# Side chains at the interface of a minibinder and a DUF985 protein

The target was a DUF985 domain-containing protein, possibly represented here by a single domain. Its binding site lay mainly across strands and loops, mixing aromatic side chains with charged ones.

Target sequence: MNRADVLKKEYNLEKHPEGGWFVEVYTAPFEKEGRPLAGSIYFLLDMGELSHFHQIDCDEIWYFHEGCGMKVTMLTDTGKEELLLGNNLEKGQRAMVLIPKGAIFAAENLAADGFTFVSCATTPNFTYDGFRLVEKAEIREKFPEIAGDIEYLAY

Starting minibinder, 80 residues: MAKTPNEMEEEIADEMIELAFKLQRLKAAGGGARRRARRAFAAQARILERLFRAFNRRFPARRPTTQERHFRAFVRLVLG

All structures and binding effects described here were computed, and only experiments could confirm them.

The binder approached through helices 1 and 3. On helix 1, Glu10 paired with target Lys15, while Ile17 and Phe21 covered a patch formed by target Pro17, Leu133 and Tyr155. Helix 3 began with backbone hydrogen bonds to target Glu14 and ran past target Phe22, Glu24 and Tyr128. Each variant was made from, and compared with, the best design so far, called the parent. Mutations always refer to the binder.

## 1. Pro64→Ile/Arg69→Met

Predicted binding was weaker with Pro64→Ile/Arg69→Met. In the loop before helix 3, isoleucine rested against target Glu14, which proline had only grazed. Methionine, however, could not keep the salt bridge from Arg69 to target Glu24, and binder Leu77 lost contact with target Tyr128. The added packing probably did not repay these losses.

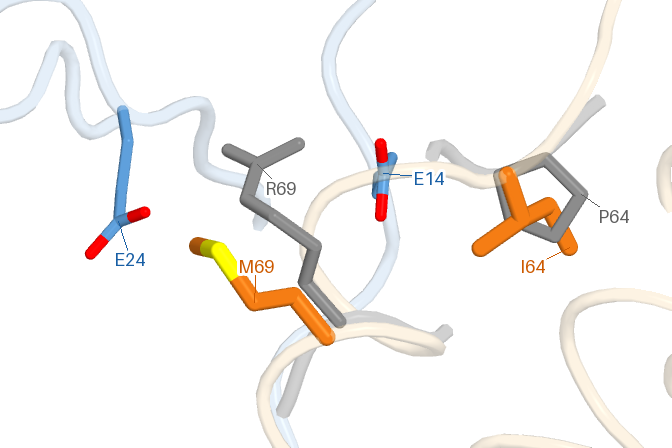
Arg69→Met and Pro64→Ile near target Glu14 and Glu24, with old side chains gray, new ones orange and target residues blue. In every panel, a dashed line is a polar contact in that particular model; the discussion ignores those that don't recur across predictions.

## 2. Phe21→Val/Arg63→Lys/Phe74→Asp

Phe21→Val/Arg63→Lys/Phe74→Asp was predicted to bind far more weakly. In the parent, Phe21 lay against target Leu133, Glu135 and Tyr155, Phe74 met target Tyr128, and loop residue Arg63 hardly reached target Glu14. The variant could not be placed reliably, but removing aromatic surface from both contacting helices was a plausible cause.

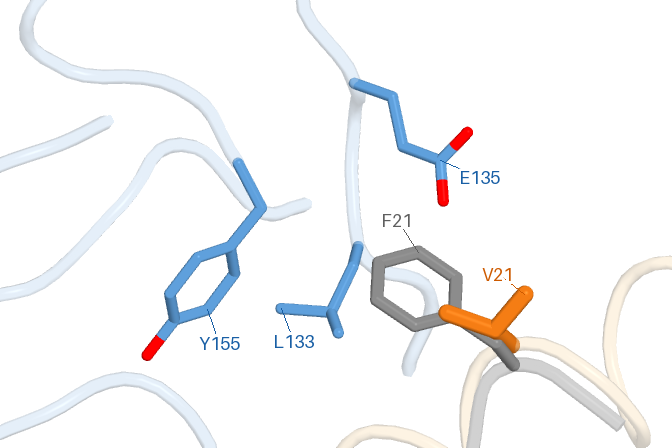
Phe21→Val beside target Leu133, Glu135 and Tyr155.

## 3. Phe21→Leu/Leu77→Arg

Phe21→Leu/Leu77→Arg left predicted affinity about the same, and the parent was retained. Leu21 still covered target Leu133 and Glu135, though not Tyr155. Arg77 stayed against target Asp129 but left Tyr128, which also lost its hydrogen bond from binder His70. These particular contacts seemed dispensable in this combination.

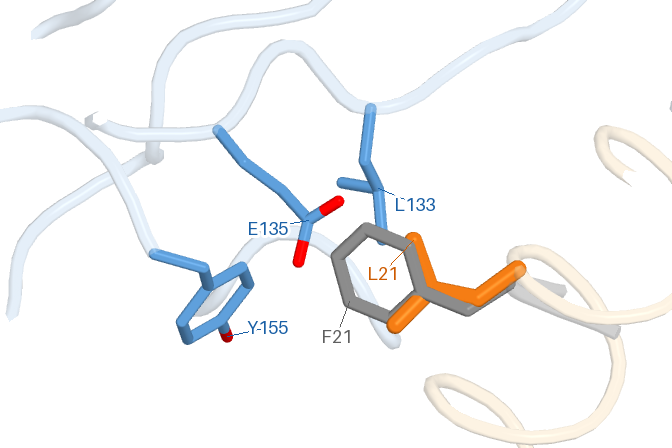
Phe21→Leu with target Leu133, Glu135 and Tyr155.

## 4. Pro64→Asn/Thr66→Glu

The Pro64→Asn/Thr66→Glu variant underperformed in silico. Pro64 had made little contact, but Thr66, at the start of helix 3, had touched target Phe22 and Glu24 while its backbone bonded to Glu14. No dependable binding geometry emerged; a new carboxylate so near these target glutamates may have been repelled.

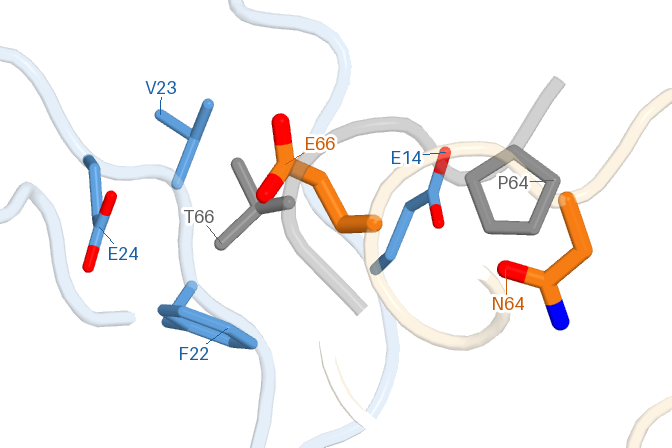
Thr66→Glu and Pro64→Asn near target Glu14, Phe22 and Glu24.

## 5. Glu9→Tyr/Glu10→Arg/His70→Tyr

Glu9→Tyr/Glu10→Arg/His70→Tyr was predicted to bind more tightly and became the parent. On helix 1, Tyr9 settled against target Glu14 and Trp21, whereas glutamate had only brushed the surface. On helix 3, Tyr70 kept histidine's packing and its hydrogen bond to target Glu24, lost the bond to Tyr128, and reached Phe126. Arg10 touched target Trp21 but gave up the Lys15 salt bridge and sat near the like-charged target Lys8.

Elsewhere, binder Asn6 and Gln67 gained contact with target Trp21 and Phe22, respectively, while binder Arg25 lost its salt bridge to target Glu135. Broader aromatic packing probably outweighed the electrostatic costs, although no mutation was tested alone.

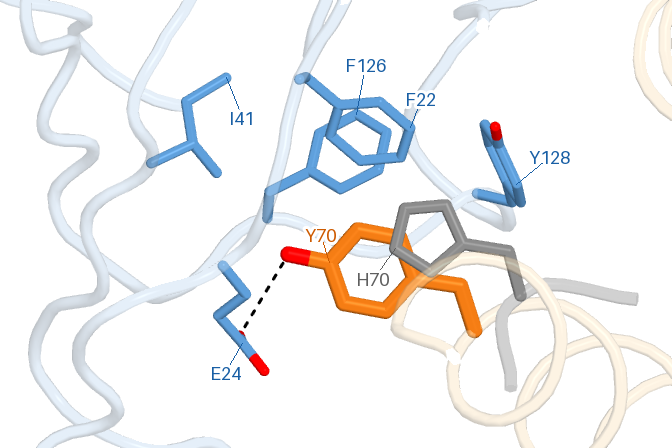
His70→Tyr among target Phe22, Glu24, Ile41, Phe126 and Tyr128.

## 6. Met16→Ile/Thr66→Tyr/Gln67→Ile

Predicted affinity was much lower for Met16→Ile/Thr66→Tyr/Gln67→Ile. Met16 on helix 1 had lain against target Pro17 and Tyr128, and Gln67 had hydrogen-bonded to that same tyrosine. Isoleucine has no polar side-chain group, and tyrosine at 66 may have crowded the start of helix 3, but the modelled complex was too uncertain to check.

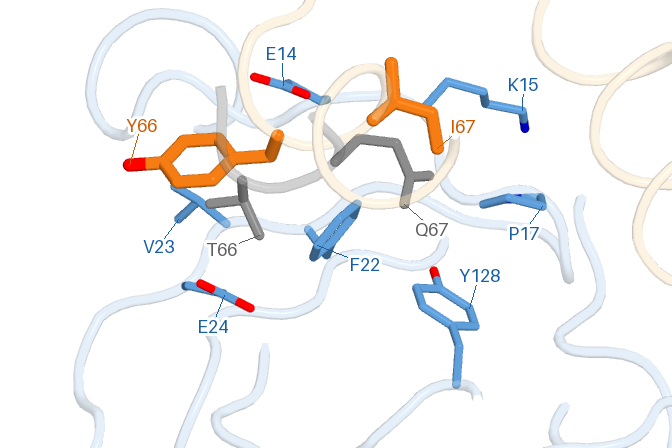
Thr66→Tyr and Gln67→Ile facing target Glu14, Phe22, Glu24 and Tyr128.

## 7. Gln24→Glu/Thr66→Arg/Tyr70→Met

Gln24→Glu/Thr66→Arg/Tyr70→Met was predicted to bind far worse. Binder Gln24, on helix 1, had hydrogen-bonded to the backbone of target Leu133, and glutamate lacks its amide donor. The variant also replaced compact Thr66 with a long chain and removed the ring that met target Phe22, Phe126 and Tyr128. Any of these could have contributed, and no convincing placement was found.

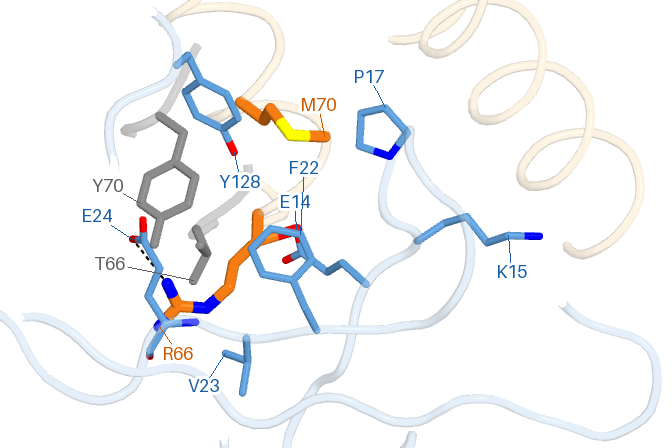
Thr66→Arg and Tyr70→Met near target Glu14, Phe22, Glu24 and Tyr128.

## 8. Ala13→Glu/Arg69→Lys/Leu77→Phe

With Ala13→Glu/Arg69→Lys/Leu77→Phe, predicted binding was much weaker. Ala13 on helix 1 had sat directly against target Lys15, so glutamate may have lacked room despite its complementary charge. Lysine might also have reached target Glu24 less well than Arg69, and phenylalanine added bulk beside target Asp129. The new contacts remained unresolved.

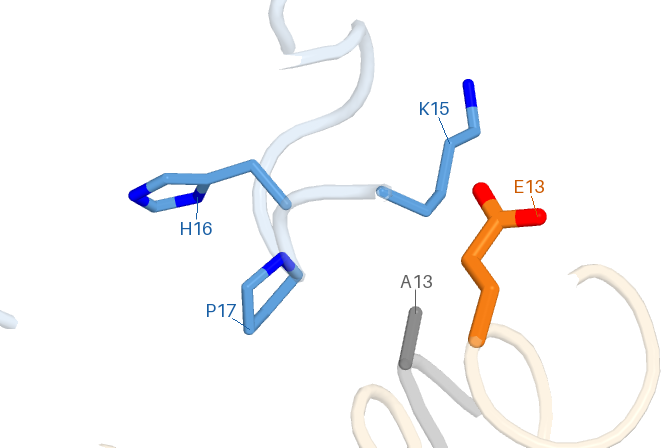
Ala13→Glu beside target Lys15, His16 and Pro17.

## 9. Arg10→Ile/Gln24→Tyr

Arg10→Ile/Gln24→Tyr underperformed badly in silico. It removed a positive charge near target Lys8, but also replaced the glutamine that lay along target Arg132 and bonded to the Leu133 backbone. A rigid ring may have fitted that spot poorly, though there was no trustworthy model of the complex to show it.

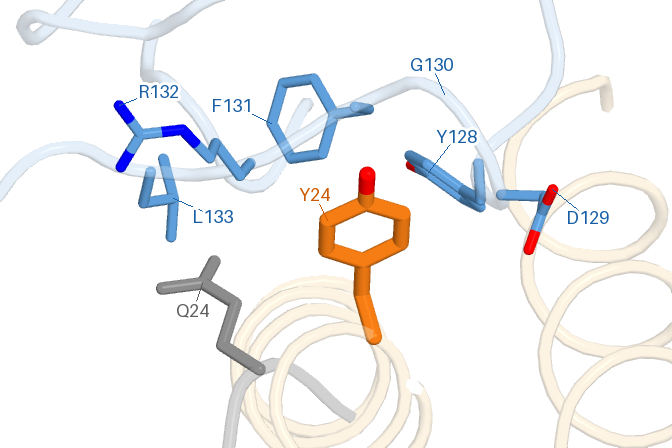
Gln24→Tyr, overlaid on the parent's pose, near target Asp129, Arg132 and Leu133.

## 10. Ile17→Ala/Phe21→Arg/Gln67→Met

Ile17→Ala/Phe21→Arg/Gln67→Met had far lower predicted affinity. Ile17 had covered target Pro17 and Tyr155, with Phe21 extending that cover to Leu133. Shrinking one and charging the other probably disrupted this hydrophobic patch, while methionine was a poor substitute for glutamine's hydrogen bond to target Tyr128. The binder's position was left uncertain.

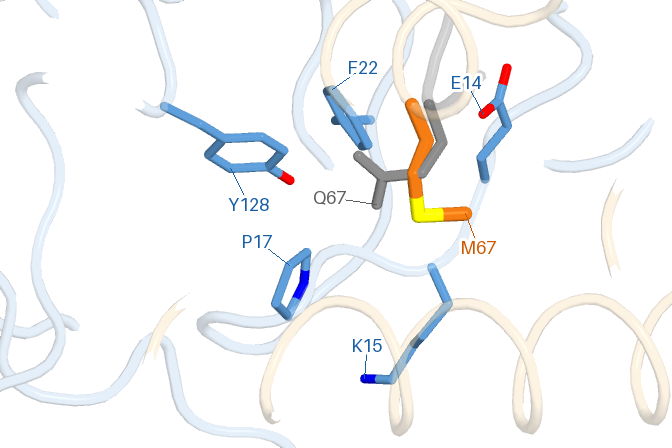
Gln67→Met, superimposed on the parent's pose, with target Glu14, Lys15, Phe22 and Tyr128.

## 11. Tyr9→Met/Gln67→Gly/Arg69→Tyr

Much weaker binding was predicted for Tyr9→Met/Gln67→Gly/Arg69→Tyr. The mutations removed the ring against target Trp21, the amide bonded to target Tyr128 and the charge paired with target Glu24. Glycine may also have loosened helix 3. Without a well-defined complex, these effects could not be separated.

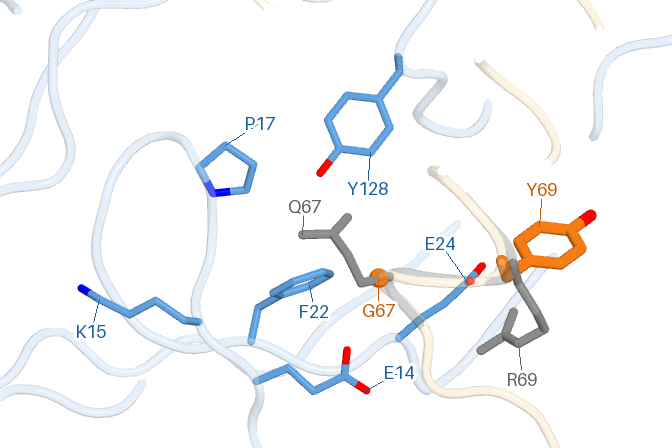
Gln67→Gly and Arg69→Tyr opposite target Glu14, Phe22, Glu24 and Tyr128.

## 12. Ile17→Trp/Thr66→Trp

Ile17→Trp/Thr66→Trp was predicted to bind much more weakly. Both original residues already fitted against the target, Ile17 on its Pro17 and Tyr155, and Thr66 on its Phe22 and Glu24. The variant found no clear binding mode, perhaps because tryptophan was too large at one or both positions.

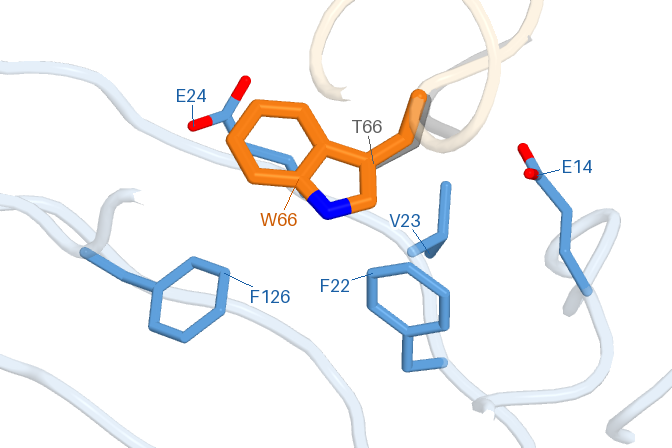
Thr66→Trp, laid onto the parent's pose, near target Glu14, Phe22, Glu24 and Phe126.

## 13. Arg10→Glu/Leu77→Lys

Predicted binding was far stronger with Arg10→Glu/Leu77→Lys, and both mutations were carried forward. Glu10 kept the contact with target Trp21 and restored the salt bridge to Lys15, trading a like-charged neighbour at target Lys8 for one at Glu49. On helix 3, Lys77 lay against target Asp129 as leucine had, but added a salt bridge. Binder Arg62 also gained a hydrogen bond to target Asn12. Better charge matching was the likely reason, with each mutation's share unknown.

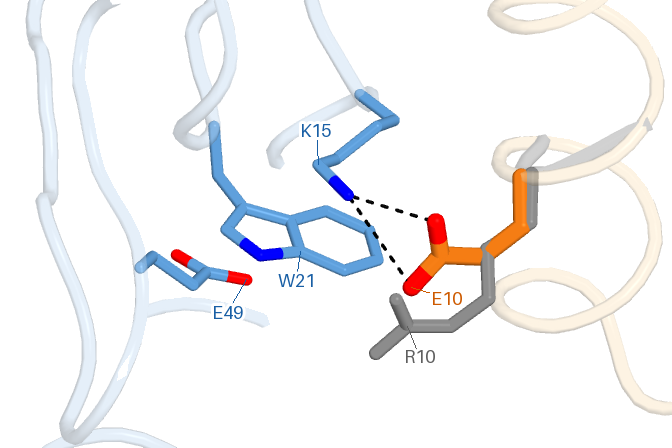
Arg10→Glu with target Lys15, Trp21 and Glu49.

## 14. Glu10→Gln/Lys77→Leu

Glu10→Gln/Lys77→Leu was predicted to bind far worse than the new parent. The neutral side chains still touched target Lys15 and Asp129, respectively, but the salt bridges disappeared, as did the contact from position 10 to target Trp21. This supported the inference that charge mattered at one or both positions.

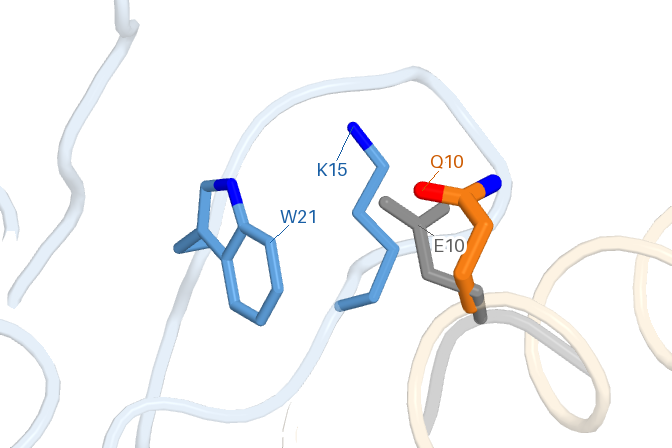
Glu10→Gln beside target Lys15 and Trp21.

## 15. Ile17→Thr/Gln67→Ala

Ile17→Thr/Gln67→Ala lowered predicted affinity. Thr17 kept contact with target Tyr155 and hydrogen-bonded to the Pro17 backbone, but lost isoleucine's packing on Pro17 and Leu133. Ala67 retained only its backbone bond to target Glu14, giving up Lys15, Phe22 and Tyr128, and binder Arg62 released target Asn12. The new polar contact apparently could not compensate.

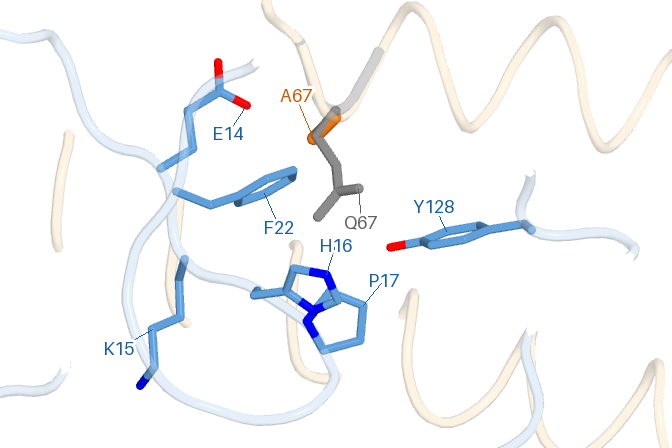
Gln67→Ala among target Glu14, Lys15, Phe22 and Tyr128.

## 16. Phe21→His/Gln24→Leu

In silico, Phe21→His/Gln24→Leu underperformed by a wide margin. His21 hydrogen-bonded to target Glu135 but no longer covered Leu133. Leu24 could not bond to the target Leu133 backbone and scarcely reached Arg132. Together, the changes probably loosened helix 1 from this target strand.

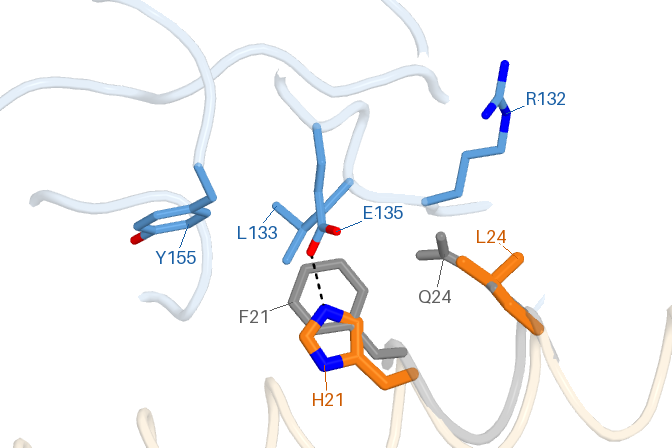
Phe21→His and Gln24→Leu facing target Arg132, Leu133, Glu135 and Tyr155.

## 17. Thr65→Tyr/Tyr70→Arg

For Thr65→Tyr/Tyr70→Arg, predicted binding was much weaker. Loop residue Tyr65 stayed against target Glu14 and added a hydrogen bond to the Lys15 backbone. Arg70 formed a salt bridge with target Glu24 and bonded to the Phe126 backbone, but kept ring packing only with Tyr128. The lost aromatic contacts may have been worth more than the polar gains.

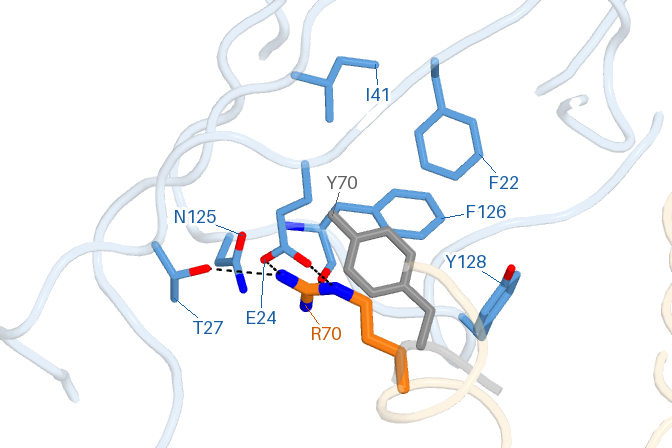
Tyr70→Arg among target Phe22, Glu24, Phe126 and Tyr128.

## 18. Phe55→Leu/Phe74→Leu

Phe55→Leu/Phe74→Leu outperformed the parent in silico and replaced it. Position 55, on helix 2, made no lasting target contact with either side chain. Leu74 touched target Tyr128 and Asp129 just as phenylalanine had, while binder Arg62 lost its hydrogen bond to target Asn12. The contacts did not explain the gain.

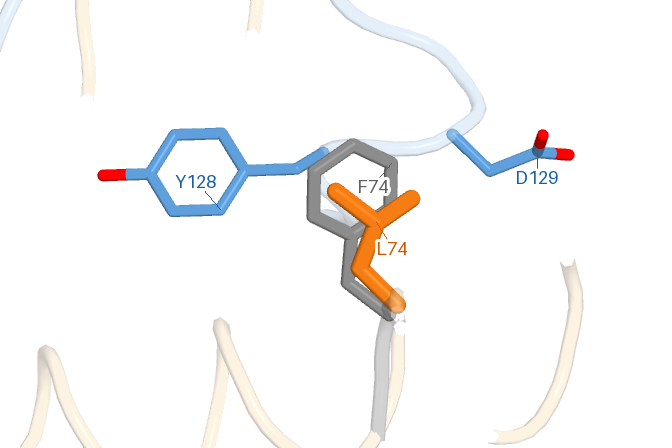
Phe74→Leu beside target Tyr128 and Asp129.

## 19. Thr66→Ile/Tyr70→Arg

Thr66→Ile/Tyr70→Arg was predicted to bind more weakly. Ile66 added contact with target Val23 but lost threonine's hydrogen bond to the Glu24 backbone. Arg70 paired with target Glu24 and lay against Phe126 and Tyr128, yet again left Phe22. Both Arg70 variants thus pointed toward tyrosine, although each carried another mutation.

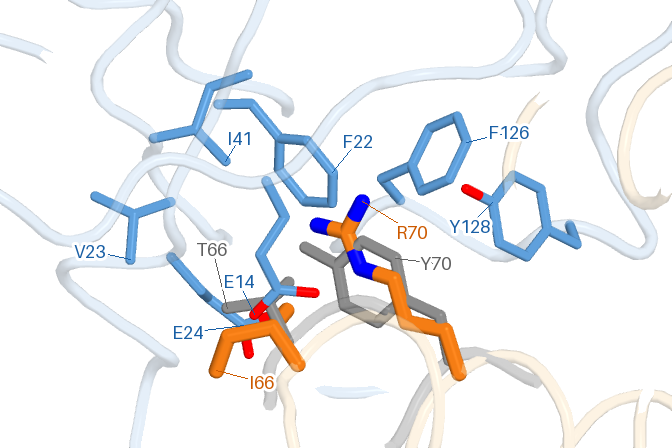
Tyr70→Arg and Thr66→Ile near target Phe22, Val23, Glu24, Phe126 and Tyr128.

## The resulting design and the target's preferences

Variant 18 was the best overall, with far stronger predicted binding than the start. It differed from that design by Glu9→Tyr/Phe55→Leu/His70→Tyr/Phe74→Leu/Leu77→Lys.

Final sequence: MAKTPNEMYEEIADEMIELAFKLQRLKAAGGGARRRARRAFAAQARILERLFRALNRRFPARRPTTQERYFRALVRKVLG

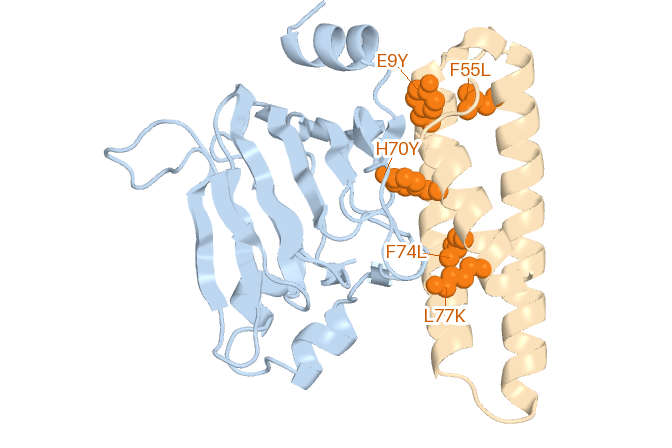
The whole final complex, with the target pale blue, the binder pale orange and side chains that differ from the start as orange spheres.

Because mutations came in groups, preferences at single positions remained inferences. On binder helix 1, the predictions favored Tyr9 against target Trp21, with acidic Glu10 and small Ala13 at target Lys15. They also favored hydrophobic residues at 17 and 21 over target Pro17 and Leu133, with leucine tolerated at 21, and a glutamine at 24 to bond to the target backbone.

On helix 3, they favored compact Thr66 and hydrogen-bonding Gln67 near target Glu14, Arg69 opposite target Glu24, and Tyr70 among target Phe22, Phe126 and Tyr128. Leucine sufficed at 74, and lysine suited 77 beside target Asp129, although that salt bridge was not evident in the final model. The predictions argued against bulk or charge at binder positions 13 and 66, against losing the amides at 24 and 67, and against trading hydrophobic or aromatic packing for extra polar contacts.